Designing a minibinder against a YCII-related protein from Rhodotorula

The target, a YCII-related domain-containing protein or one domain of it: MSGPAHSAPAPYGPNVWDVPLPKPADEMKVFHGVLPDFKEGSKRMECRAAHIVYAKVAFQRGWIISGGAIFADEDSTEMVGSWILLRAESLKQARSLLEQDVYTTGGAWDPSQFELRPIAIAPLAQEGDGGSFAAYLESAKK

The starting design, a 72-residue helical minibinder: PEWFERMSPEEQRQVHEVLEIAAYFDEYFRRIAAAAGSTAPASLGELLEALRQATDPQEREHLQLYIMYRFF

Here is the predicted structure of the unmutated complex.
Amino acid sequence: MSGPAHSAPAPYGPNVWDVPLPKPADEMKVFHGVLPDFKEGSKRMECRAAHIVYAKVAFQRGWIISGGAIFADEDSTEMVGSWILLRAESLKQARSLLEQDVYTTGGAWDPSQFELRPIAIAPLAQEGDGGSFAAYLESAKK
Amino acid sequence: PEWFERMSPEEQRQVHEVLEIAAYFDEYFRRIAAAAGSTAPASLGELLEALRQATDPQEREHLQLYIMYRFF
Repeated sequence: MSGPAHSAPAPYGPNVWDVPLPKPADEMKVFHGVLPDFKEGSKRMECRAAHIVYAKVAFQRGWIISGGAIFADEDSTEMVGSWILLRAESLKQARSLLEQDVYTTGGAWDPSQFELRPIAIAPLAQEGDGGSFAAYLESAKK
Repeated sequence: PEWFERMSPEEQRQVHEVLEIAAYFDEYFRRIAAAAGSTAPASLGELLEALRQATDPQEREHLQLYIMYRFF
């Protein structure tokens, strides 16, 4: 019935990501998440602007490393979920943070379908023709 | 919606700002597409090219937000 560690949100719509990292970023564990939307009735469009506001803070604080939409197939622009790379102290904390994200609390992501795994990020993508993520944005039209 | 009403006033202001930026770029790119006989929204490639050409720091920041809005 009662869950393990859980941060209760503030009554006024707290941004769960607006907390400093508990350790230096390079000492944090890293997780990959696949976060499907509800198959029907997803509120992604309704929550999107708020999610961007909160995601910026998550990036600034260092919780979210990268992320984006998952499309229905390689020829579609229909979004069916999100992928994410995030820092957390544990798999349990990673799940708790994502469950409190406005995409979850607002009815976009279906938390019963979350797939989370601990990962390592190889540094190779930061040194090639694609360079850093910022360089990818500038050159992706190739 | 309930999540919006629970946001702080500053967070609510930021949501409105994102929506204003999105509306601005939606209309901007719609006009460009219409001039070329298209109703298609700007593709990711077109948005990344626009970002590459932008030199004003605020314009770059707003365009990055728009790309996030469209694809995140």

The site centers on a helical stretch of the target, from R44 to K56, and the neighboring strand at G67 to A69. The binder's first two helices lie against target A49, A50, V53 and Y54, while its fourth helix and final residue reach R48, I52, K56 and the strand. Every structure and outcome here comes from computation, with no affinity measured. Mutations always refer to the binder, and the starting design is the first running best.

Trial 1. W3→F leaves predicted affinity about the same. The smaller ring, in helix 1, still rests on target C47, A50 and V102, and trades E46 for G106. Either aromatic seems to suit this mostly nonpolar patch, and W3 stays.

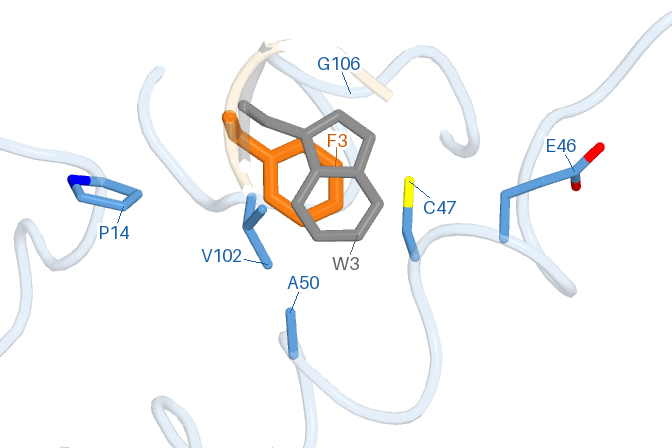
W3→F near target C47, A50 and V102, with the old side chain gray, the new one orange and target residues blue. Dashes in these pictures mark polar contacts in a single prediction; the text counts only contacts that most of the models share.

Trial 2. R6→I/L19→H gives a poorer predicted binder. In helix 1, I6 keeps contact with target Y12 and adds A10, but the backbone hydrogen bond to G13 disappears. In helix 2, H19 meets target A49 as leucine did. Binder W3 and F72 also lose contacts, so the cost may be spread out.

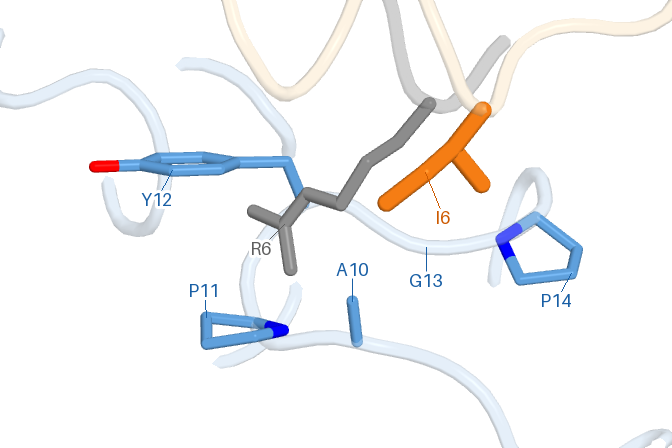
R6→I beside the target segment from A10 to P14.

Trial 3. With L51→Y/R52→V, both in helix 3, predicted affinity decreases. Position 51 has no lasting target contact before or after, V52 gains one with target K141, and binder W3 loses target E46. These small shifts do not clearly explain the result.

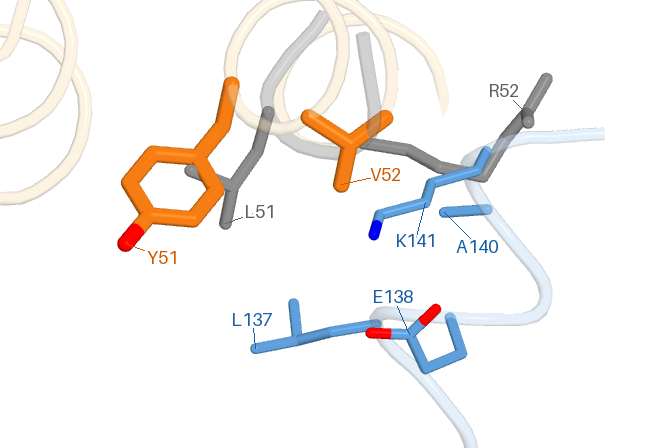
L51→Y/R52→V with target L137, E138, A140 and K141.

Trial 4. Q14→I/L65→E decreases predicted affinity sharply, and the binder can no longer be placed reliably. Q14 had rested on target V53, and L65, in helix 4, on target K56. Glutamate near lysine looks attractive, but it removes nonpolar surface, and β-branched isoleucine may fit poorly at 14. Either could be responsible.

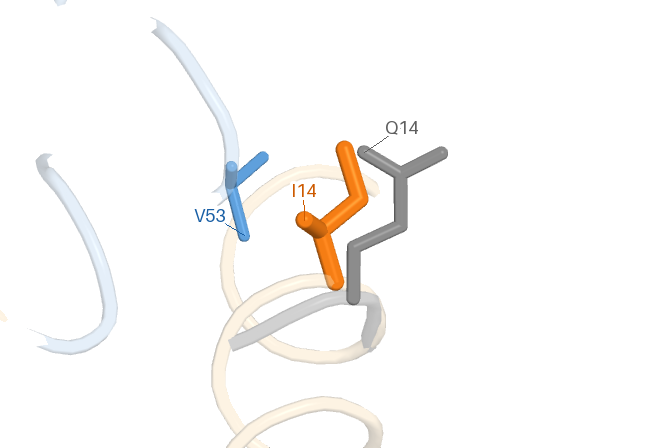
Q14→I near target V53, with the variant laid onto the earlier design's pose.

Trial 5. L19→I/M68→Y is a poorer predicted binder, with an uncertain binding position. L19 had touched target A49, and M68, in helix 4, lay against target I52 and F59. A rigid ring may not fit where flexible methionine did, though the pair leaves this unresolved.

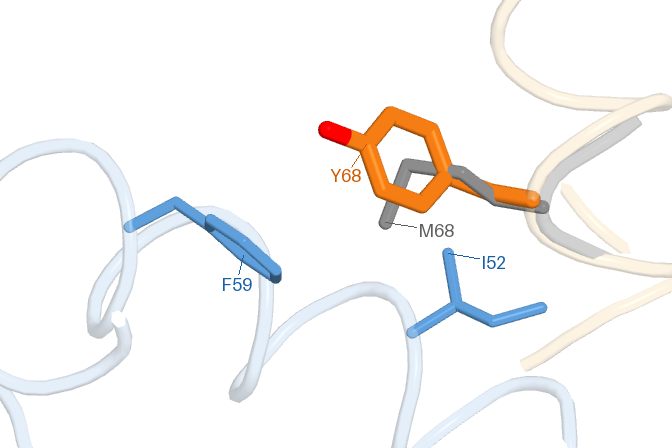
M68→Y with target I52 and F59.

Trial 6. Predicted affinity decreases with L19→D/L48→F/L51→I/F72→Y. The short, charged D19 only grazes target A49, F48 newly reaches target Y136 and L137, and I51 stays clear. The terminal Y72 adds a backbone hydrogen bond to target Y103 but loses H51 and A55. The lost packing may outweigh the gains.

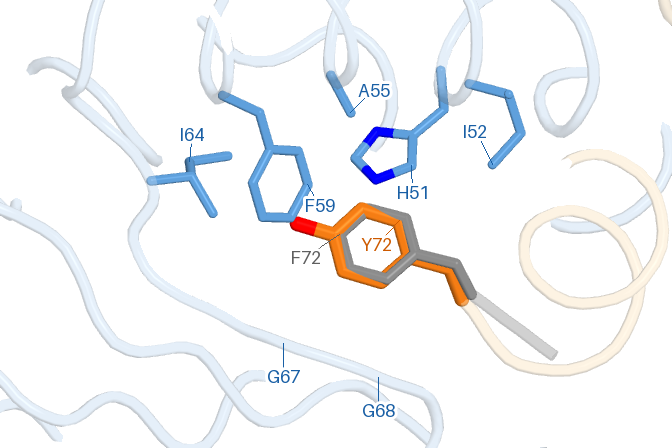
F72→Y among target H51, I52, A55, F59, G67 and G68.

Trial 7. E11→R increases predicted affinity and becomes the running best. In helix 2, glutamate had packed against target Y54 and hydrogen-bonded to it. Arginine gives up that bond, keeps the packing and forms a salt bridge with target D18. Its long, positive side chain can serve both ring and acid, which probably explains the gain.

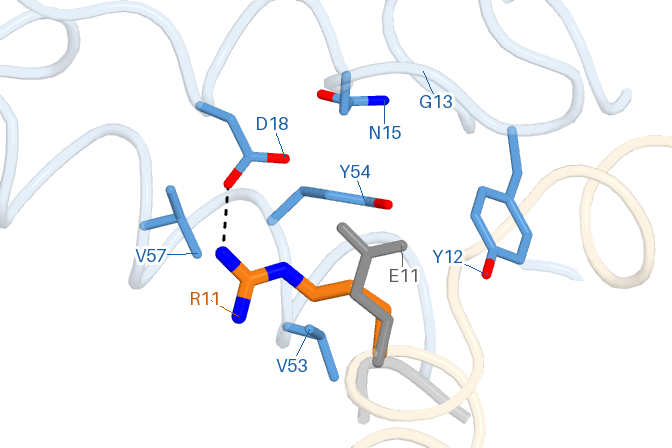
E11→R with target D18, V53 and Y54.

Trial 8. R11→E/L19→E/A40→R/L48→Q makes little difference to predicted affinity, so the running best stands. E11 swaps the bridge to target D18 for the old bond to Y54. E19 still meets target A49, R40 in a loop has no stable partner, and Q48 loosens on target Y136. Binder E61 loses its salt bridge to target K56, while binder Y69 gains a hydrogen bond to target R48. Such gains may offset the reversal at 11.

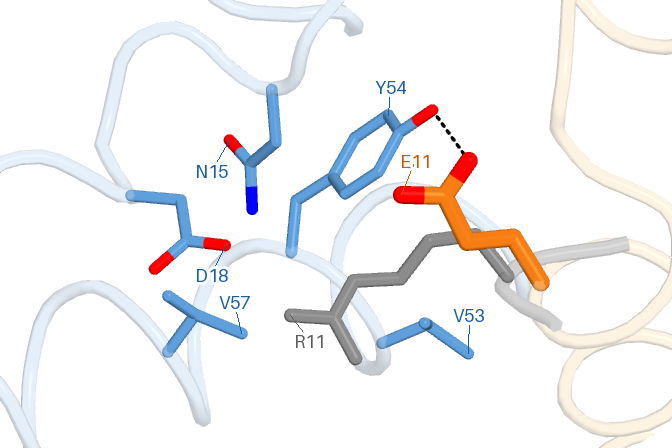
R11→E with target D18, V53 and Y54.

Trial 9. R11→L yields a poorer predicted binder. Leucine covers target V53 and Y54 but cannot pair with D18. The binder shifts, pulling its W3 off target V102 and its M7 off target A50 and Y54. Nonpolar packing alone appears insufficient at 11.

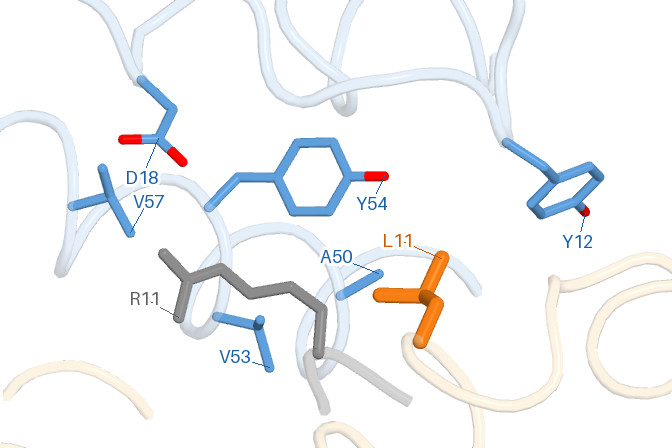
R11→L with target Y12, D18, V53 and Y54.

Trial 10. P9→L/R11→H/L48→F/F72→Y decreases predicted affinity. L9 leaves target Y12, F48 leaves target Y136, and Y72 loses target I52 and A55. H11 hydrogen-bonds to target Y54, but this shorter, mostly neutral residue makes no bridge to D18. Any of these losses could contribute.

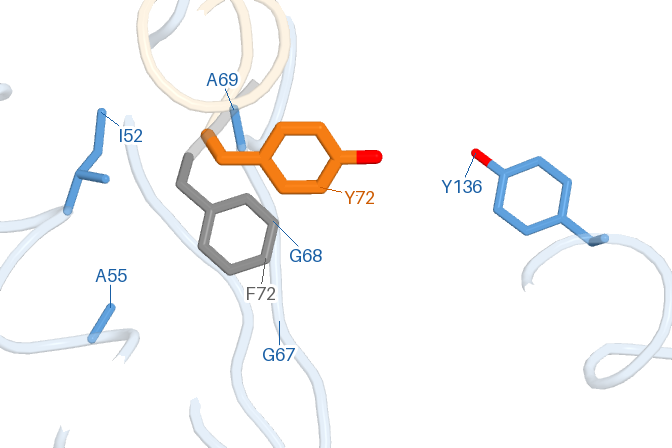
F72→Y with target I52, A55, G67 and G68.

Trial 11. Predicted affinity holds steady with R52→E/R60→A/E61→Q/F72→Y, and none is kept. E52 forms a salt bridge with target K141 but sits near the like-charged E138. A60 drops a faint contact with target K142, Q61 loses the bridge to target K56, and Y72 retains only target G67 and G68. New contacts near the target's C-terminus may compensate.

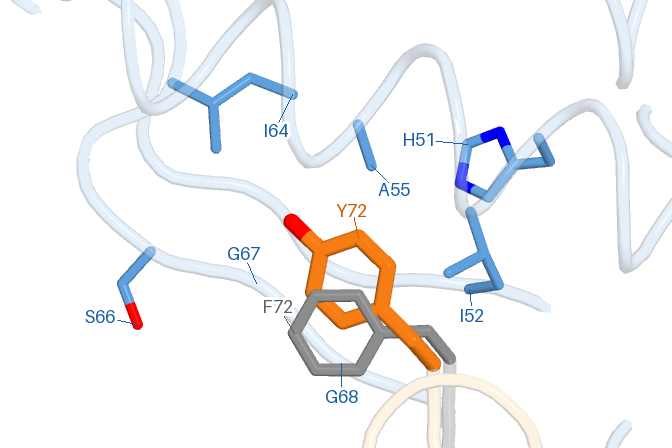
F72→Y near target H51, I52, G67 and G68.

Trial 12. F4→W/F72→Q is a better predicted binder, and both mutations enter the running best. Q72 gives up target A55, G67 and G68, keeps I52 and the backbone hydrogen bond to R44, and adds one to Y103. A slimmer polar residue may seat the chain end better. Position 4, in helix 1, has no persistent target contact either way, but W4 could help indirectly.

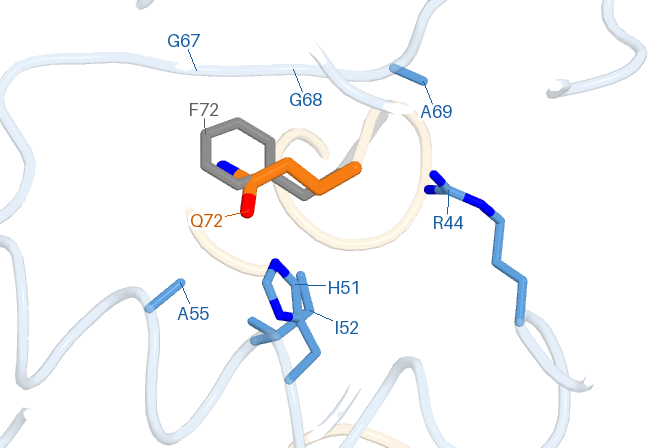
F72→Q with target R44, H51, I52 and G67 to A69.

Trial 13. L48→A/E49→M/R52→E/F71→I leaves predicted affinity essentially unchanged and is set aside. A48 moves from target Y136 to L137 and K141, M49 also touches K141, and E52 again bridges to it near E138. I71 loses contact with the target's own F71 but keeps the backbone hydrogen bond to target A69, which needs no aromatic ring.

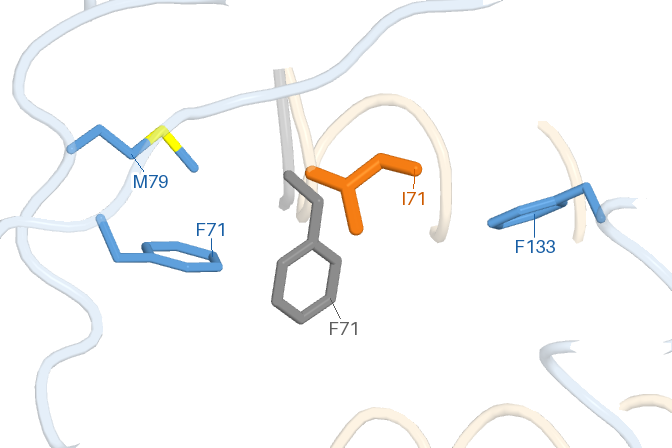
Binder F71→I with target F71, M79 and F133.

Trial 14. Y69→E is a much poorer predicted binder, with no dependable placement on the target. The tyrosine, in helix 4, had lain against target R48. Glutamate could in principle pair with that arginine, so the result suggests that the ring's broad surface matters more than an opposite charge.

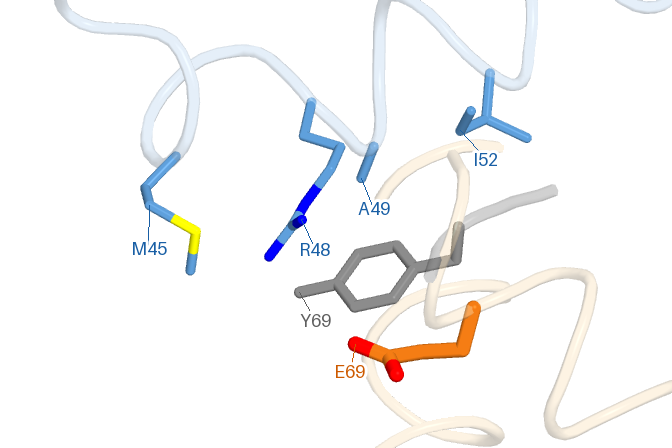
Y69→E near target R48 and I52, with the variant laid onto the earlier design's pose.

Trial 15. E5→L has no clear effect on predicted affinity and is not kept. This helix 1 position skims target P11 as glutamate and Y12 as leucine, so it probably contributes little directly.

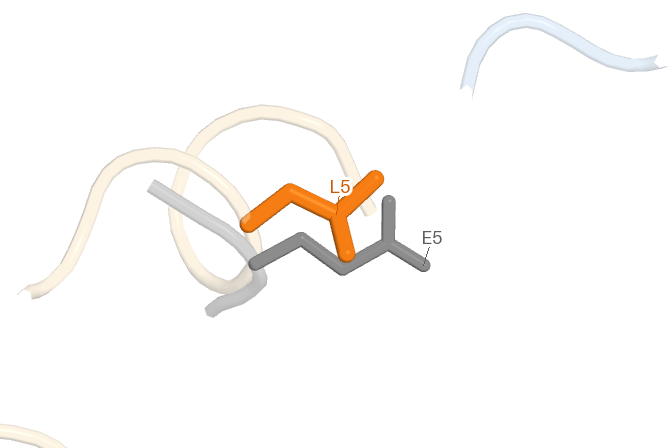
E5→L, with no target residue close enough to be drawn.

Trial 16. Predicted affinity decreases steeply with E5→R/L19→F/L44→F/E61→I, and the modelled pose becomes unreliable. E5 and L44 had only brushed the target, L19 touched its A49, and E61 paired with its K56. That bridge was lost without penalty in trials 8 and 11, so crowding by the new rings is a plausible, unproven cause.

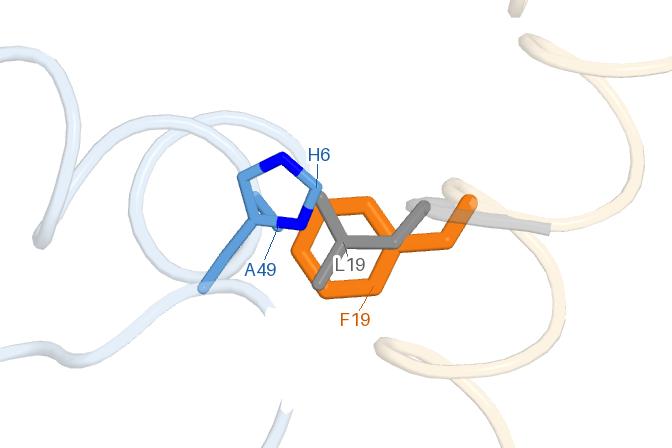
L19→F with target H6 and A49.

Trial 17. E5→L/L19→K/A40→E/Q72→N increases predicted affinity, and all four join the running best. L5 and E40 make no sustained target contact. K19 meets target A49 as leucine did, presumably through its hydrocarbon stem. The shorter N72 preserves the backbone hydrogen bonds to target R44 and Y103 and the contact with I52. The contacts do not explain the gain.

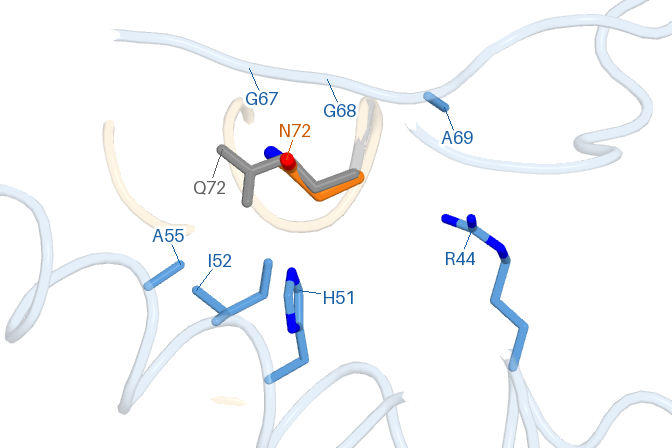
Q72→N with target R44, H51, I52 and G67 to A69.

Trial 18. W3→H/R52→A/R70→Y/F71→Y produces a poorer predicted binder. H3 only skims target V102 and T105, where tryptophan covered C47, A50, V102 and G106. A52 largely lets go of target K141, while Y70 and Y71 keep their predecessors' contacts. Since phenylalanine was tolerated at 3, histidine's smaller, more polar ring is a likely contributor.

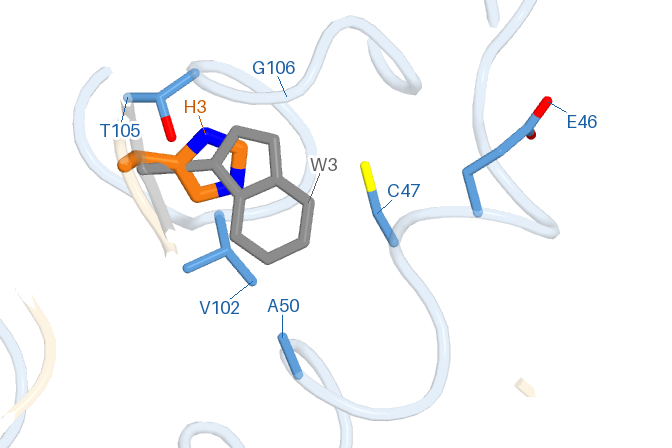
W3→H with target C47, A50, V102, T105 and G106.

Trial 19. With R11→K/L44→F/L65→I/N72→Q, predicted affinity decreases. K11 rests on target V53 and Y54 but, despite its charge, misses D18. F44 and I65 shed faint contacts. Q72 leaves target I52, and one of its backbone hydrogen bonds moves from R44 to R48. The bridge from binder E61 to target K56 also goes, so the cause cannot be isolated.

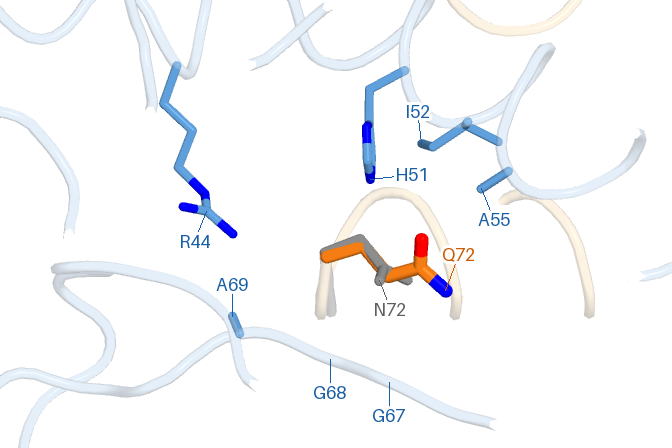
N72→Q with target R44, H51, I52 and G67 to A69.

The best design overall comes from trial 17. It carries F4→W/E5→L/E11→R/L19→K/A40→E/F72→N and is a far better predicted binder than the start, with a confidently modelled interface.

Its sequence: PEWWLRMSPERQRQVHEVKEIAAYFDEYFRRIAAAAGSTEPASLGELLEALRQATDPQEREHLQLYIMYRFN

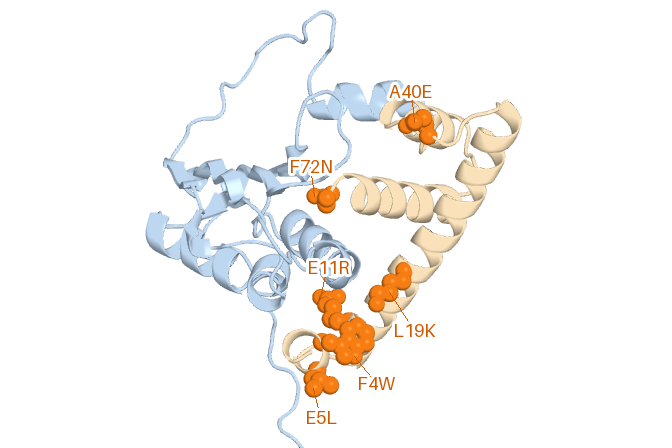
The final complex, with the target pale blue, the binder pale orange and side chains that differ from the start as orange spheres.

The predictions favor a binder that covers the target's central helix and makes polar contacts at its edges. The best-supported choices, each tested alone, are tryptophan or phenylalanine at binder position 3 against target C47, A50 and V102, arginine at 11 spanning target Y54 and D18, and tyrosine at 69 against target R48.

Around these, the favored design uses binder M7, Q14, V15, V18 and K19 to cover target A49, A50, V53 and Y54, and binder M68 to cover target I52. Position 71 bonds through its backbone to target A69. At 72, a polar amide, asparagine in the best design, accompanies backbone bonds to target R44 and Y103, though it was never tested alone.

The predictions argue most directly against leucine at 11 and glutamate at 69. Histidine at 3, isoleucine at 14, phenylalanine at 19, glutamate at 65 and tyrosine at 68 deserve caution, although each appeared only alongside other mutations. Above all, avoid trading established packing for a charge pair that merely looks possible.